# A nanobody against a PA2169 family four-helix-bundle protein

How does a binder hold on to a helical surface where acidic side chains lie among leucines, a methionine and a valine? Covering the nonpolar groups is rewarding, but covering a carboxylate strips away its water, a cost that hydrogen bonds or an opposite charge must repay. This is the problem posed by the site on our target, a PA2169 family four-helix-bundle protein from Flavobacterium sp. Every structure and binding outcome here comes from computation, not measurement.

Target sequence: MDIEKTIEAFNSLIVINNDRIEGYKTAEAEAKETDLKMLFSDFMETSVQNRKELVAEVKRLDGTPDEGTRVTGKFFRVWMDVKASFTGNDRKAILESCEYGENVILDNYKNILIQDHQDTNSVEQDLLNKQYALLKVDHDKVKQLIEAIEHEKRLTE

Starting nanobody: EVQLVESGGGVVQPGGSLRLSCAASGFTLSMYSMSWVRQAPGKGPEWVSRINRNGSSTYYADSVKGRFTISRDNSKNTLYLQMNSLRPEDTALYYCARWVPNEVPIESSSQGTLVTVSS

The two are predicted to dock like this:
Amino acid sequence: MDIEKTIEAFNSLIVINNDRIEGYKTAEAEAKETDLKMLFSDFMETSVQNRKELVAEVKRLDGTPDEGTRVTGKFFRVWMDVKASFTGNDRKAILESCEYGENVILDNYKNILIQDHQDTNSVEQDLLNKQYALLKVDHDKVKQLIEAIEHEKRLTE
Amino acid sequence: EVQLVESGGGVVQPGGSLRLSCAASGFTLSMYSMSWVRQAPGKGPEWVSRINRNGSSTYYADSVKGRFTISRDNSKNTLYLQMNSLRPEDTALYYCARWVPNEVPIESSSQGTLVTVSS
């Protein structure tokens, strides 16, 4: 992937991480369960760090980073569904909305990594693999919580 | 292979201090929020403390708040628990674990470190 396409790809990931930060910030503020507040705070931190690293890399490539001064893009609406789930106080519905959003951001990282696969063992590829791995840990935690709810449900049926 | 090796336990008098360490191998500690869990004789596991990936956010059970401090050194793949003003009810086997929401896990590879507080 050439430098201009790399900057464009990294800027798309900056926007996605911004949307994720704002979504989980809202979700953390609205959550009533302490463990969900902790989880959403962790997810925010993942994206804050990811954004910081992506901005630094765009600057290193002499690009203009898409700063986190606004929440825009298709992923913002995904996180708005998470906020809406709090009205019903339905833990499973909240977690399923989170898992969907987590899949969307993971797919975006994966698609960029596939496109860049042949060109480099680059600093950029190492960075994206690291960020993907951290997001994967976050996603797996959500799946484990959903599975725990499903398991308890089966025991009462 | 994931391994967590706790150390630093011992026998202390009430009001004493201990510093526990947890050495992690087989995984990158910095990828996980981590917790300390304890199990007193004849009781179930009790969550003690949690720290996020970079150490910027910490949480404590009410029973230890103000007395215990969790910390981490990701460059050494190590987790710590500073325990001050120890009480007899702090007597337990202490384990470190990867944090799991709404659970009190003890890792299968973890053997714990014993803290005994007695006069």

Numbering runs sequentially along each chain, not by an antibody scheme. All mutations are in the binder, and each mutant is built on and compared with the working design, the best one so far.

Mutant 1. In the Y32->R variant, predicted recognition of the target is poorer. Binder Y32 rests against target V137, whereas the arginine mutant cannot be placed reliably on the target. A flexible, charged side chain is probably a poor substitute for a ring beside valine. Tyrosine stays.

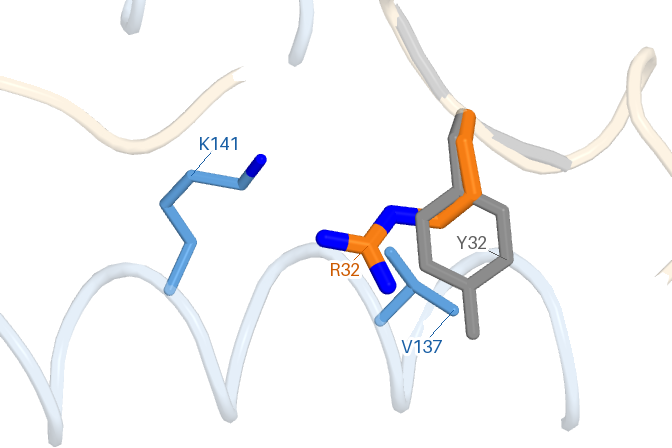
Y32->R, overlaid on the earlier design's pose, with the old side chain in gray, the new one in orange and target V137 and K141 in blue. These views use one predicted model apiece and draw its polar contacts as dashes; the text counts only contacts that most of the models share.

Mutant 2. With P101->G in place, predicted binding falls. Binder P101 nestles against target D35, L39, K141 and L145, and with glycine no dependable complex emerges. Glycine removes the ring's carbons and frees the backbone, and either could matter.

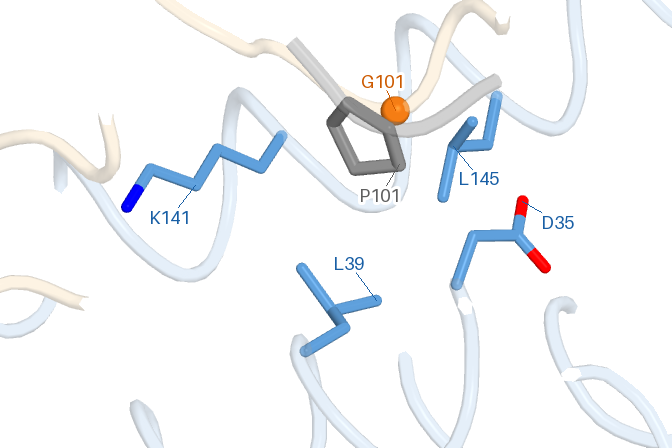
P101->G beside target D35, L39, K141 and L145.

Mutant 3. Under N54->D, interaction with the target is expected to be disfavored. Binder N54 hydrogen-bonds to target E45, while the mutant's binding geometry is uncertain. Aspartate keeps the shape but swaps a donor for a negative charge, which likely repels the glutamate.

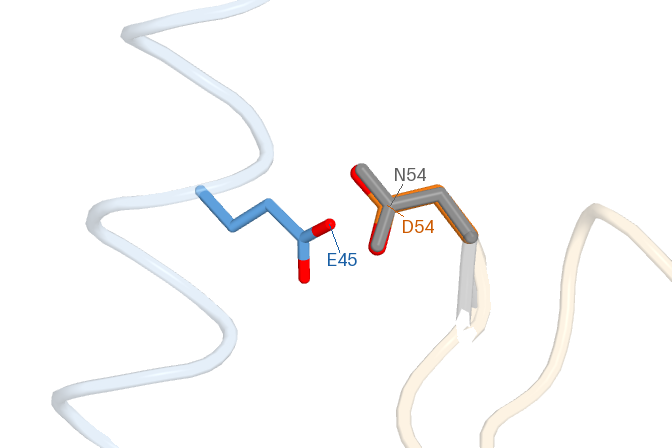
N54->D near target E45, superimposed on the earlier design's pose.

Mutant 4. For S33->T, the computed effect on binding is favorable. Serine and threonine both hydrogen-bond to target D42, so the contacts do not explain the gain. The added methyl may help hold the hydroxyl in position. T33 enters the working design.

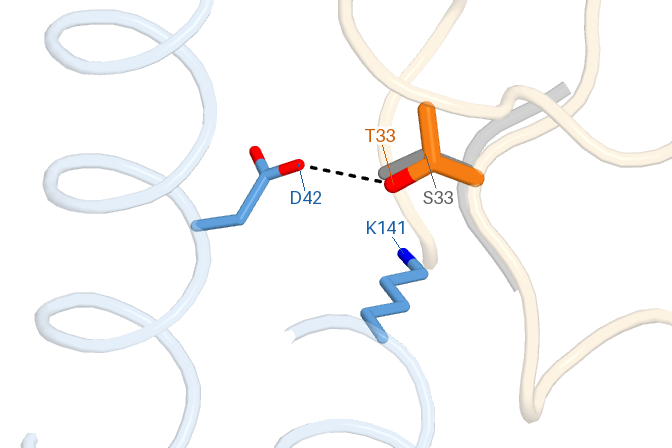
S33->T with target D42 and K141.

Mutant 5. In the N102->F variant, predicted recognition is far better. Asparagine touches only target D35. Phenylalanine lies against target E33, D35, L36 and R91, and its backbone hydrogen-bonds to D35. Nearby, binder W99 also gains contact with that aspartate. Charged residues have nonpolar carbon stems, and the ring plausibly uses these together with the leucine. F102 is carried forward.

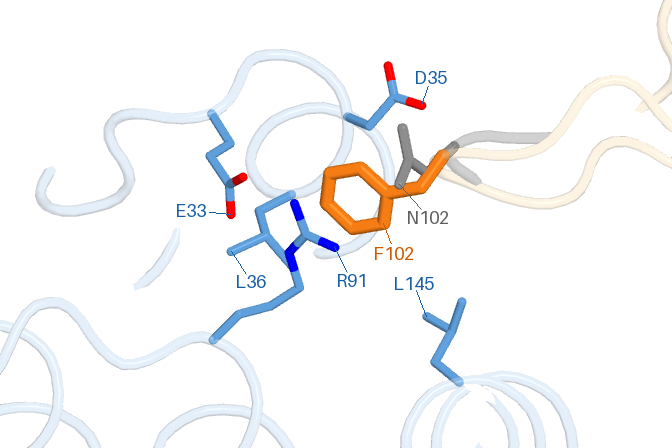
N102->F among target E33, D35, L36, R91 and L145.

Mutant 6. With N52->K in place, modelled binding falls sharply. Binder N52 hydrogen-bonds to target E45, and lysine leaves the complex poorly defined. Lysine might seem a natural partner for glutamate, but it may be too long to fit where asparagine sits.

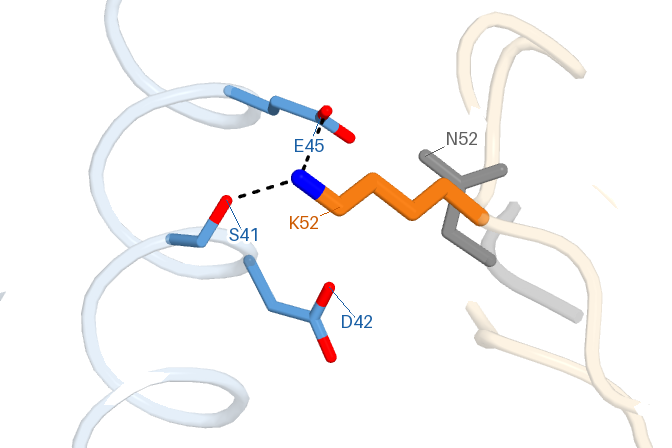
N52->K beside target S41, D42 and E45.

Mutant 7. Under R53->L, interaction is predicted to be strongly disfavored. Binder R53 does several jobs: it forms a salt bridge with target D138, hydrogen-bonds to target T46 and the backbone of target L134, and leans against that same leucine. The mutant finds no convincing placement, probably because leucine can offer only the nonpolar part of this network.

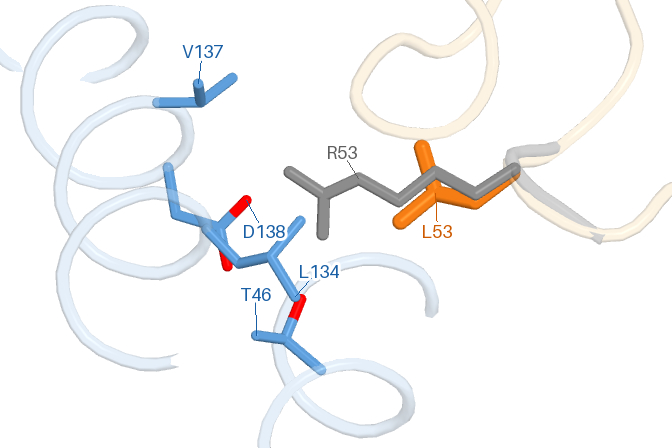
R53->L on the earlier design's pose, with target T46, L134, V137 and D138.

Mutant 8. For R53->K, the prediction is very unfavorable. Lysine preserves the charge facing target D138, yet no reliable bound arrangement appears. Charge alone thus seems insufficient. Arginine's flat guanidinium group can donate hydrogen bonds across a wider span than lysine's single amine.

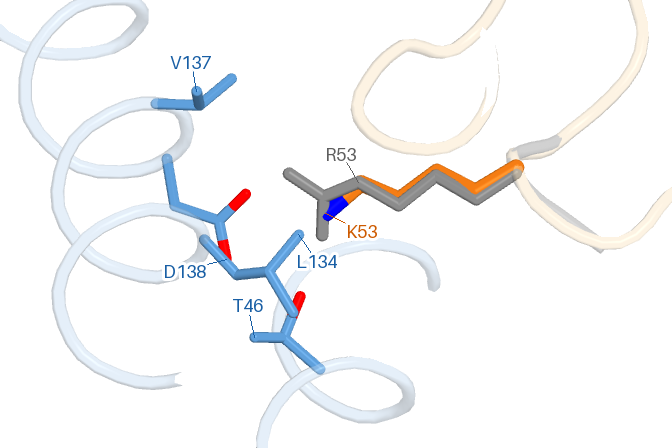
R53->K overlaid on the earlier design's pose near target T46, L134, V137 and D138.

Mutant 9. In the R53->Y + P101->R variant, computed recognition is much poorer. The mutations remove the arginine that pairs with target D138 and the compact ring beside target L39 and L145. The resulting complex is uncertain, and the damage cannot be divided between the two changes.

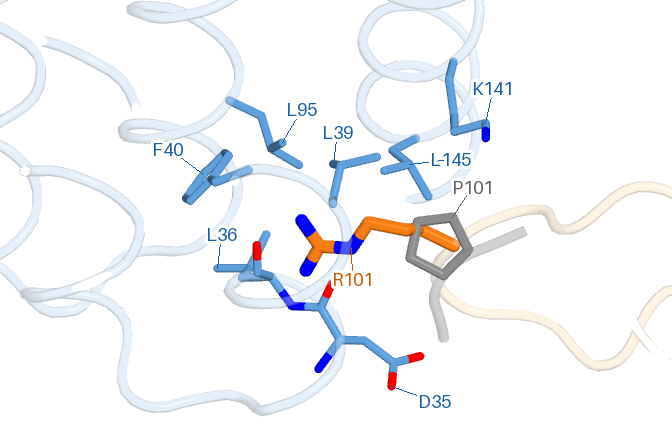
P101->R on the earlier design's pose, amid target D35, L36, L39, F40, L95, K141 and L145.

Mutant 10. With F102->Y in place, predicted binding drops steeply. Phenylalanine fits against target E33, D35, L36 and R91, but one added hydroxyl leaves the binder without a trustworthy position. There may be no room for the oxygen, or it may lose water without finding a partner.

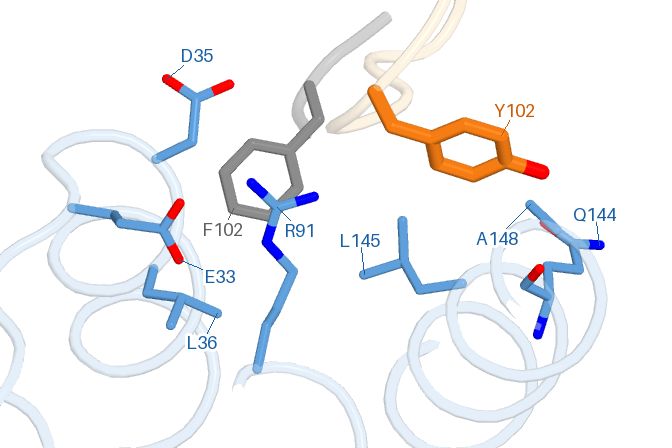
F102->Y superimposed on the earlier design's pose, with target E33, D35, L36, R91, Q144, L145 and A148.

Mutant 11. Under P101->G, now alongside binder T33 and F102, interaction is expected to be disfavored. Of proline's partners, glycine only grazes target D35. Binder F102 loses target E33, L36 and R91, and binder R53 comes near the like charge of target K141. New contacts from binder V100 to target Q144 and L145 do not compensate. Proline therefore seems to position its neighbors as well as touching the target itself.

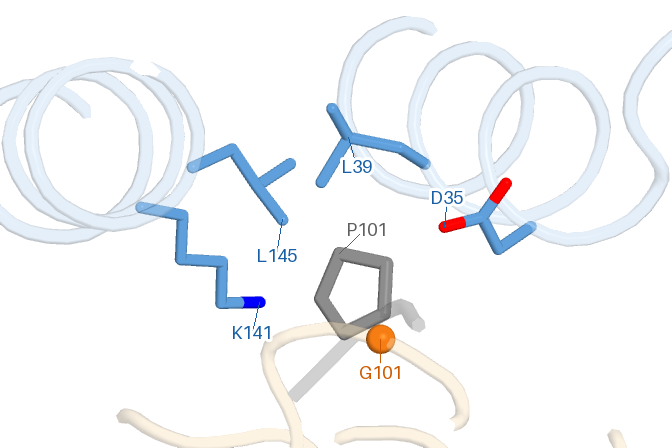
P101->G with target D35, L39, K141 and L145.

Mutant 12. For T28->D + Y59->M, the computed verdict on binding is favorable. Binder position 28 makes no lasting target contact before or after. At 59, methionine keeps tyrosine's contact with target M38 and also reaches target T34, perhaps because it can bend to follow the surface. Neither mutation is tested alone, so neither can claim the gain. Both join the working design.

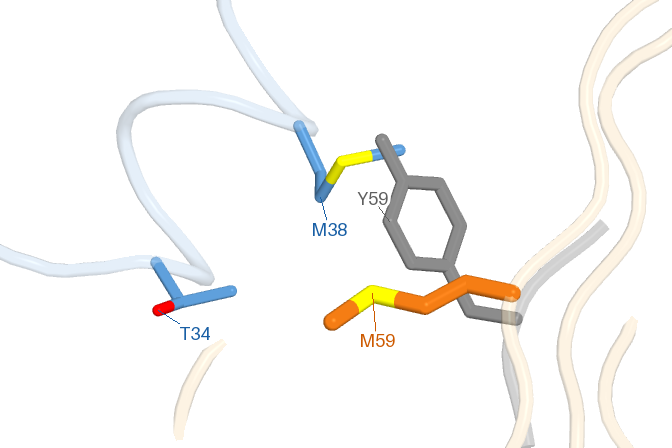
Y59->M beside target T34 and M38.

Mutant 13. In the R53->T variant, predicted recognition is far poorer. Arginine's links to target T46, L134 and D138 give way to an ill-defined complex. Threonine can hydrogen-bond, but it is short and neutral. Like the other replacements here, it presumably lacks the required combination of reach, charge and donors.

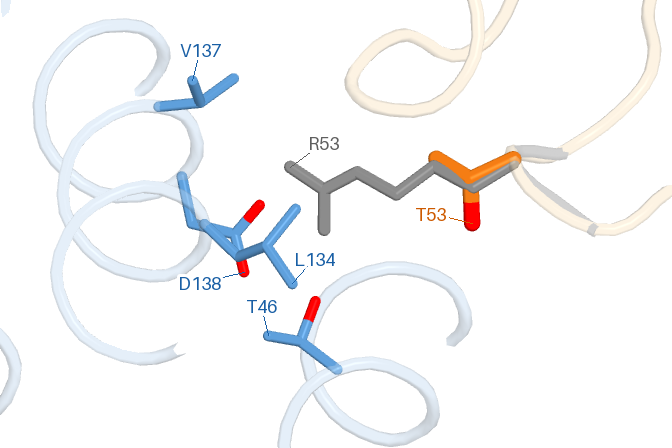
R53->T laid over the earlier design's pose, with target T46, L134, V137 and D138.

Mutant 14. With F102->L in place, modelled binding falls a long way. Leucine retains the backbone hydrogen bond to target D35 but none of the ring's packing. Binder W99 and P101 lose contact with target D35, and binder M59 with target T34. Binder E103 gains a salt bridge to target R91 and touches target L145, but also approaches the negative charge of target D35. Being hydrophobic is apparently not enough at 102.

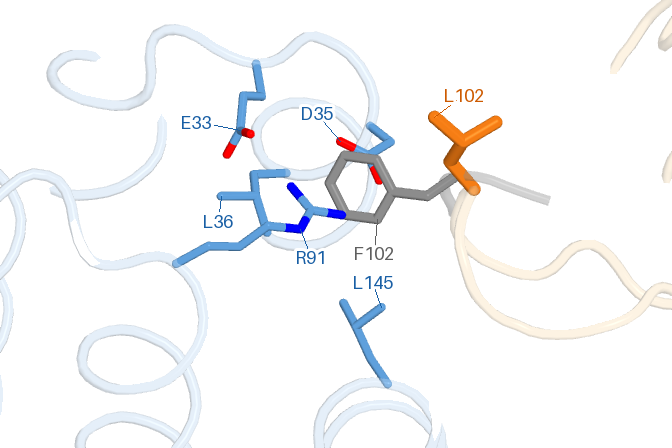
F102->L among target E33, D35, L36, R91 and L145.

Mutant 15. Under F102->D, interaction is predicted to be heavily disfavored. The ring's broad contact is gone, and no credible binding geometry replaces it. Although target R91 could offer a countercharge, aspartate would also face the acidic target E33 and D35 and would cover little of target L36.

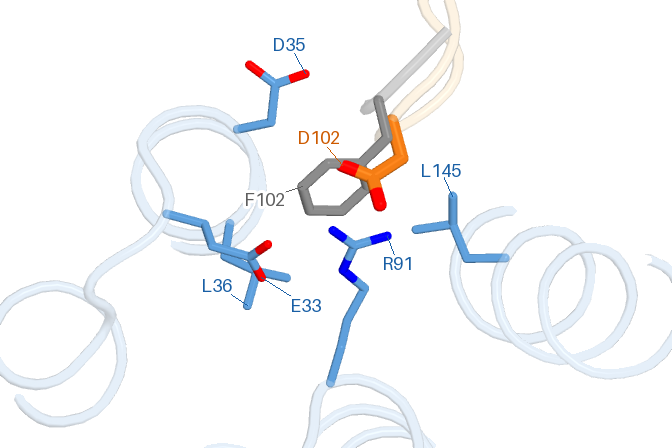
F102->D on the earlier design's pose, near target E33, D35, L36, R91 and L145.

Mutant 16. For T33->R + R50->W, the predicted effect is very unfavorable. Both original residues engage target D42, T33 by a hydrogen bond and R50 by a salt bridge, and R50 also lies against target M38. The mutant has no settled placement. Crowding or loss of the established pairing could be responsible, and the two mutations cannot be judged separately.

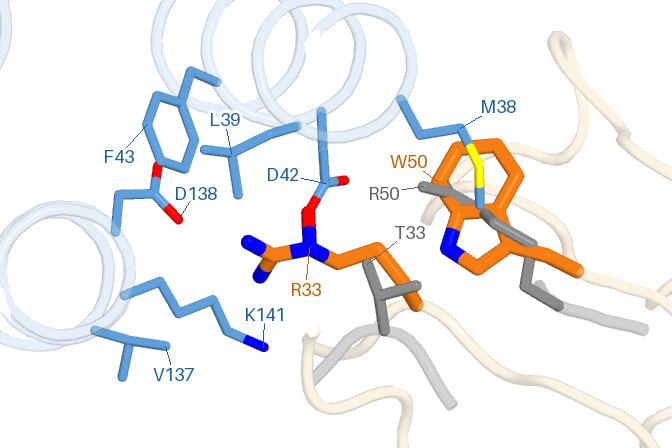
T33->R + R50->W with target M38, L39, D42, F43, V137, D138 and K141.

Mutant 17. In the M31->K + P101->G variant, modelled recognition is much poorer. Binder M31 normally covers target A133 and L134, while binder P101 meets the patch around target L39. The mutant cannot be positioned with confidence. Charge beside nonpolar residues may add to the harm already seen with glycine, but lysine's own share is unknown.

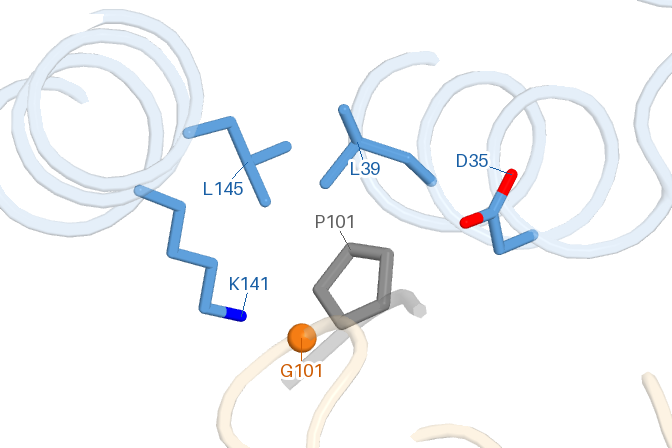
P101->G near target D35, L39, K141 and L145.

Mutant 18. With Y32->T in place, predicted binding falls greatly. Threonine does not sustain tyrosine's contact with target V137, and the losses spread. Binder T33 loses its hydrogen bond to target D42, binder M59 leaves target T34, and binder P101 leaves target D35. The ring may help seat the whole binding face. The working design is unchanged.

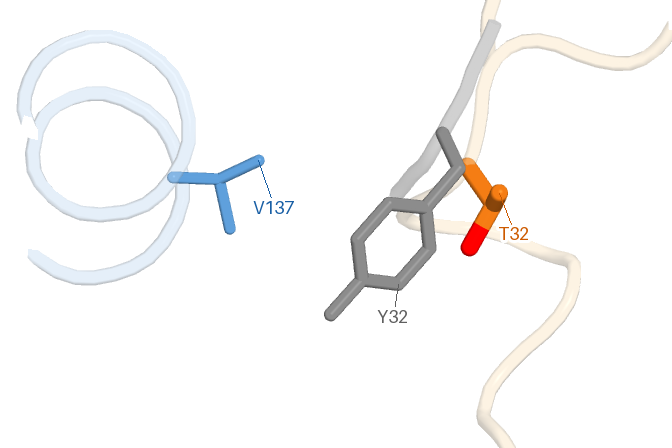
Y32->T beside target V137.

The best design overall is mutant 12, which carries T28->D + S33->T + Y59->M + N102->F. It is predicted to bind far better than the starting nanobody, and its interface is modelled with confidence.

Final sequence: EVQLVESGGGVVQPGGSLRLSCAASGFDLSMYTMSWVRQAPGKGPEWVSRINRNGSSTMYADSVKGRFTISRDNSKNTLYLQMNSLRPEDTALYYCARWVPFEVPIESSSQGTLVTVSS

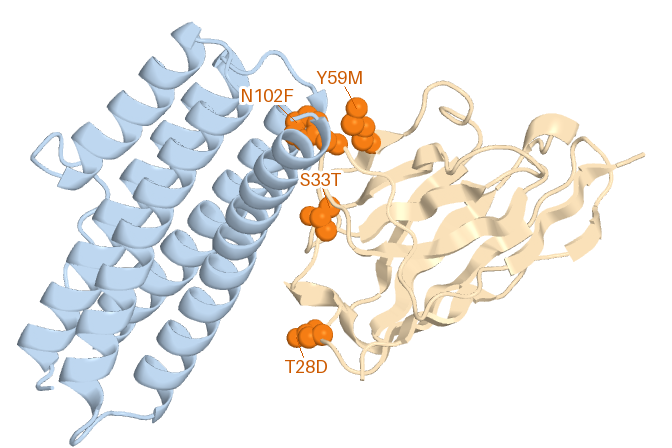
The whole final complex, with the target in pale blue, the binder in pale orange and the side chains that differ from the start as orange spheres.

What does this target want from a binder? For its acidic groups, the predictions favor precisely fitted polar partners. Arginine at binder 53 ties together target T46, L134 and D138, and even lysine is no substitute. Threonine at 33 and arginine at 50 share target D42. Asparagine fares better than lysine at binder 52 or aspartate at 54, although the early hydrogen bonds to target E45 are not among the final contacts.

For packing, the predictions favor particular shapes in the binder: phenylalanine at 102 against target L36 and its charged neighbors, proline at 101 against target L39 and L145, and tyrosine at 32 on target V137. Binder M31, W99 and M59 complete the nonpolar surface, though none is tested alone, and the benefit of M59 is seen only together with binder D28.

The predictions argue against loosening the loop with glycine at 101, giving up the ring at 32, or placing new acids beside the target's carboxylates. They also warn against trusting a mutation because it looks conservative: at binder 53 and 102, even close chemical relatives are expected to bind far less well.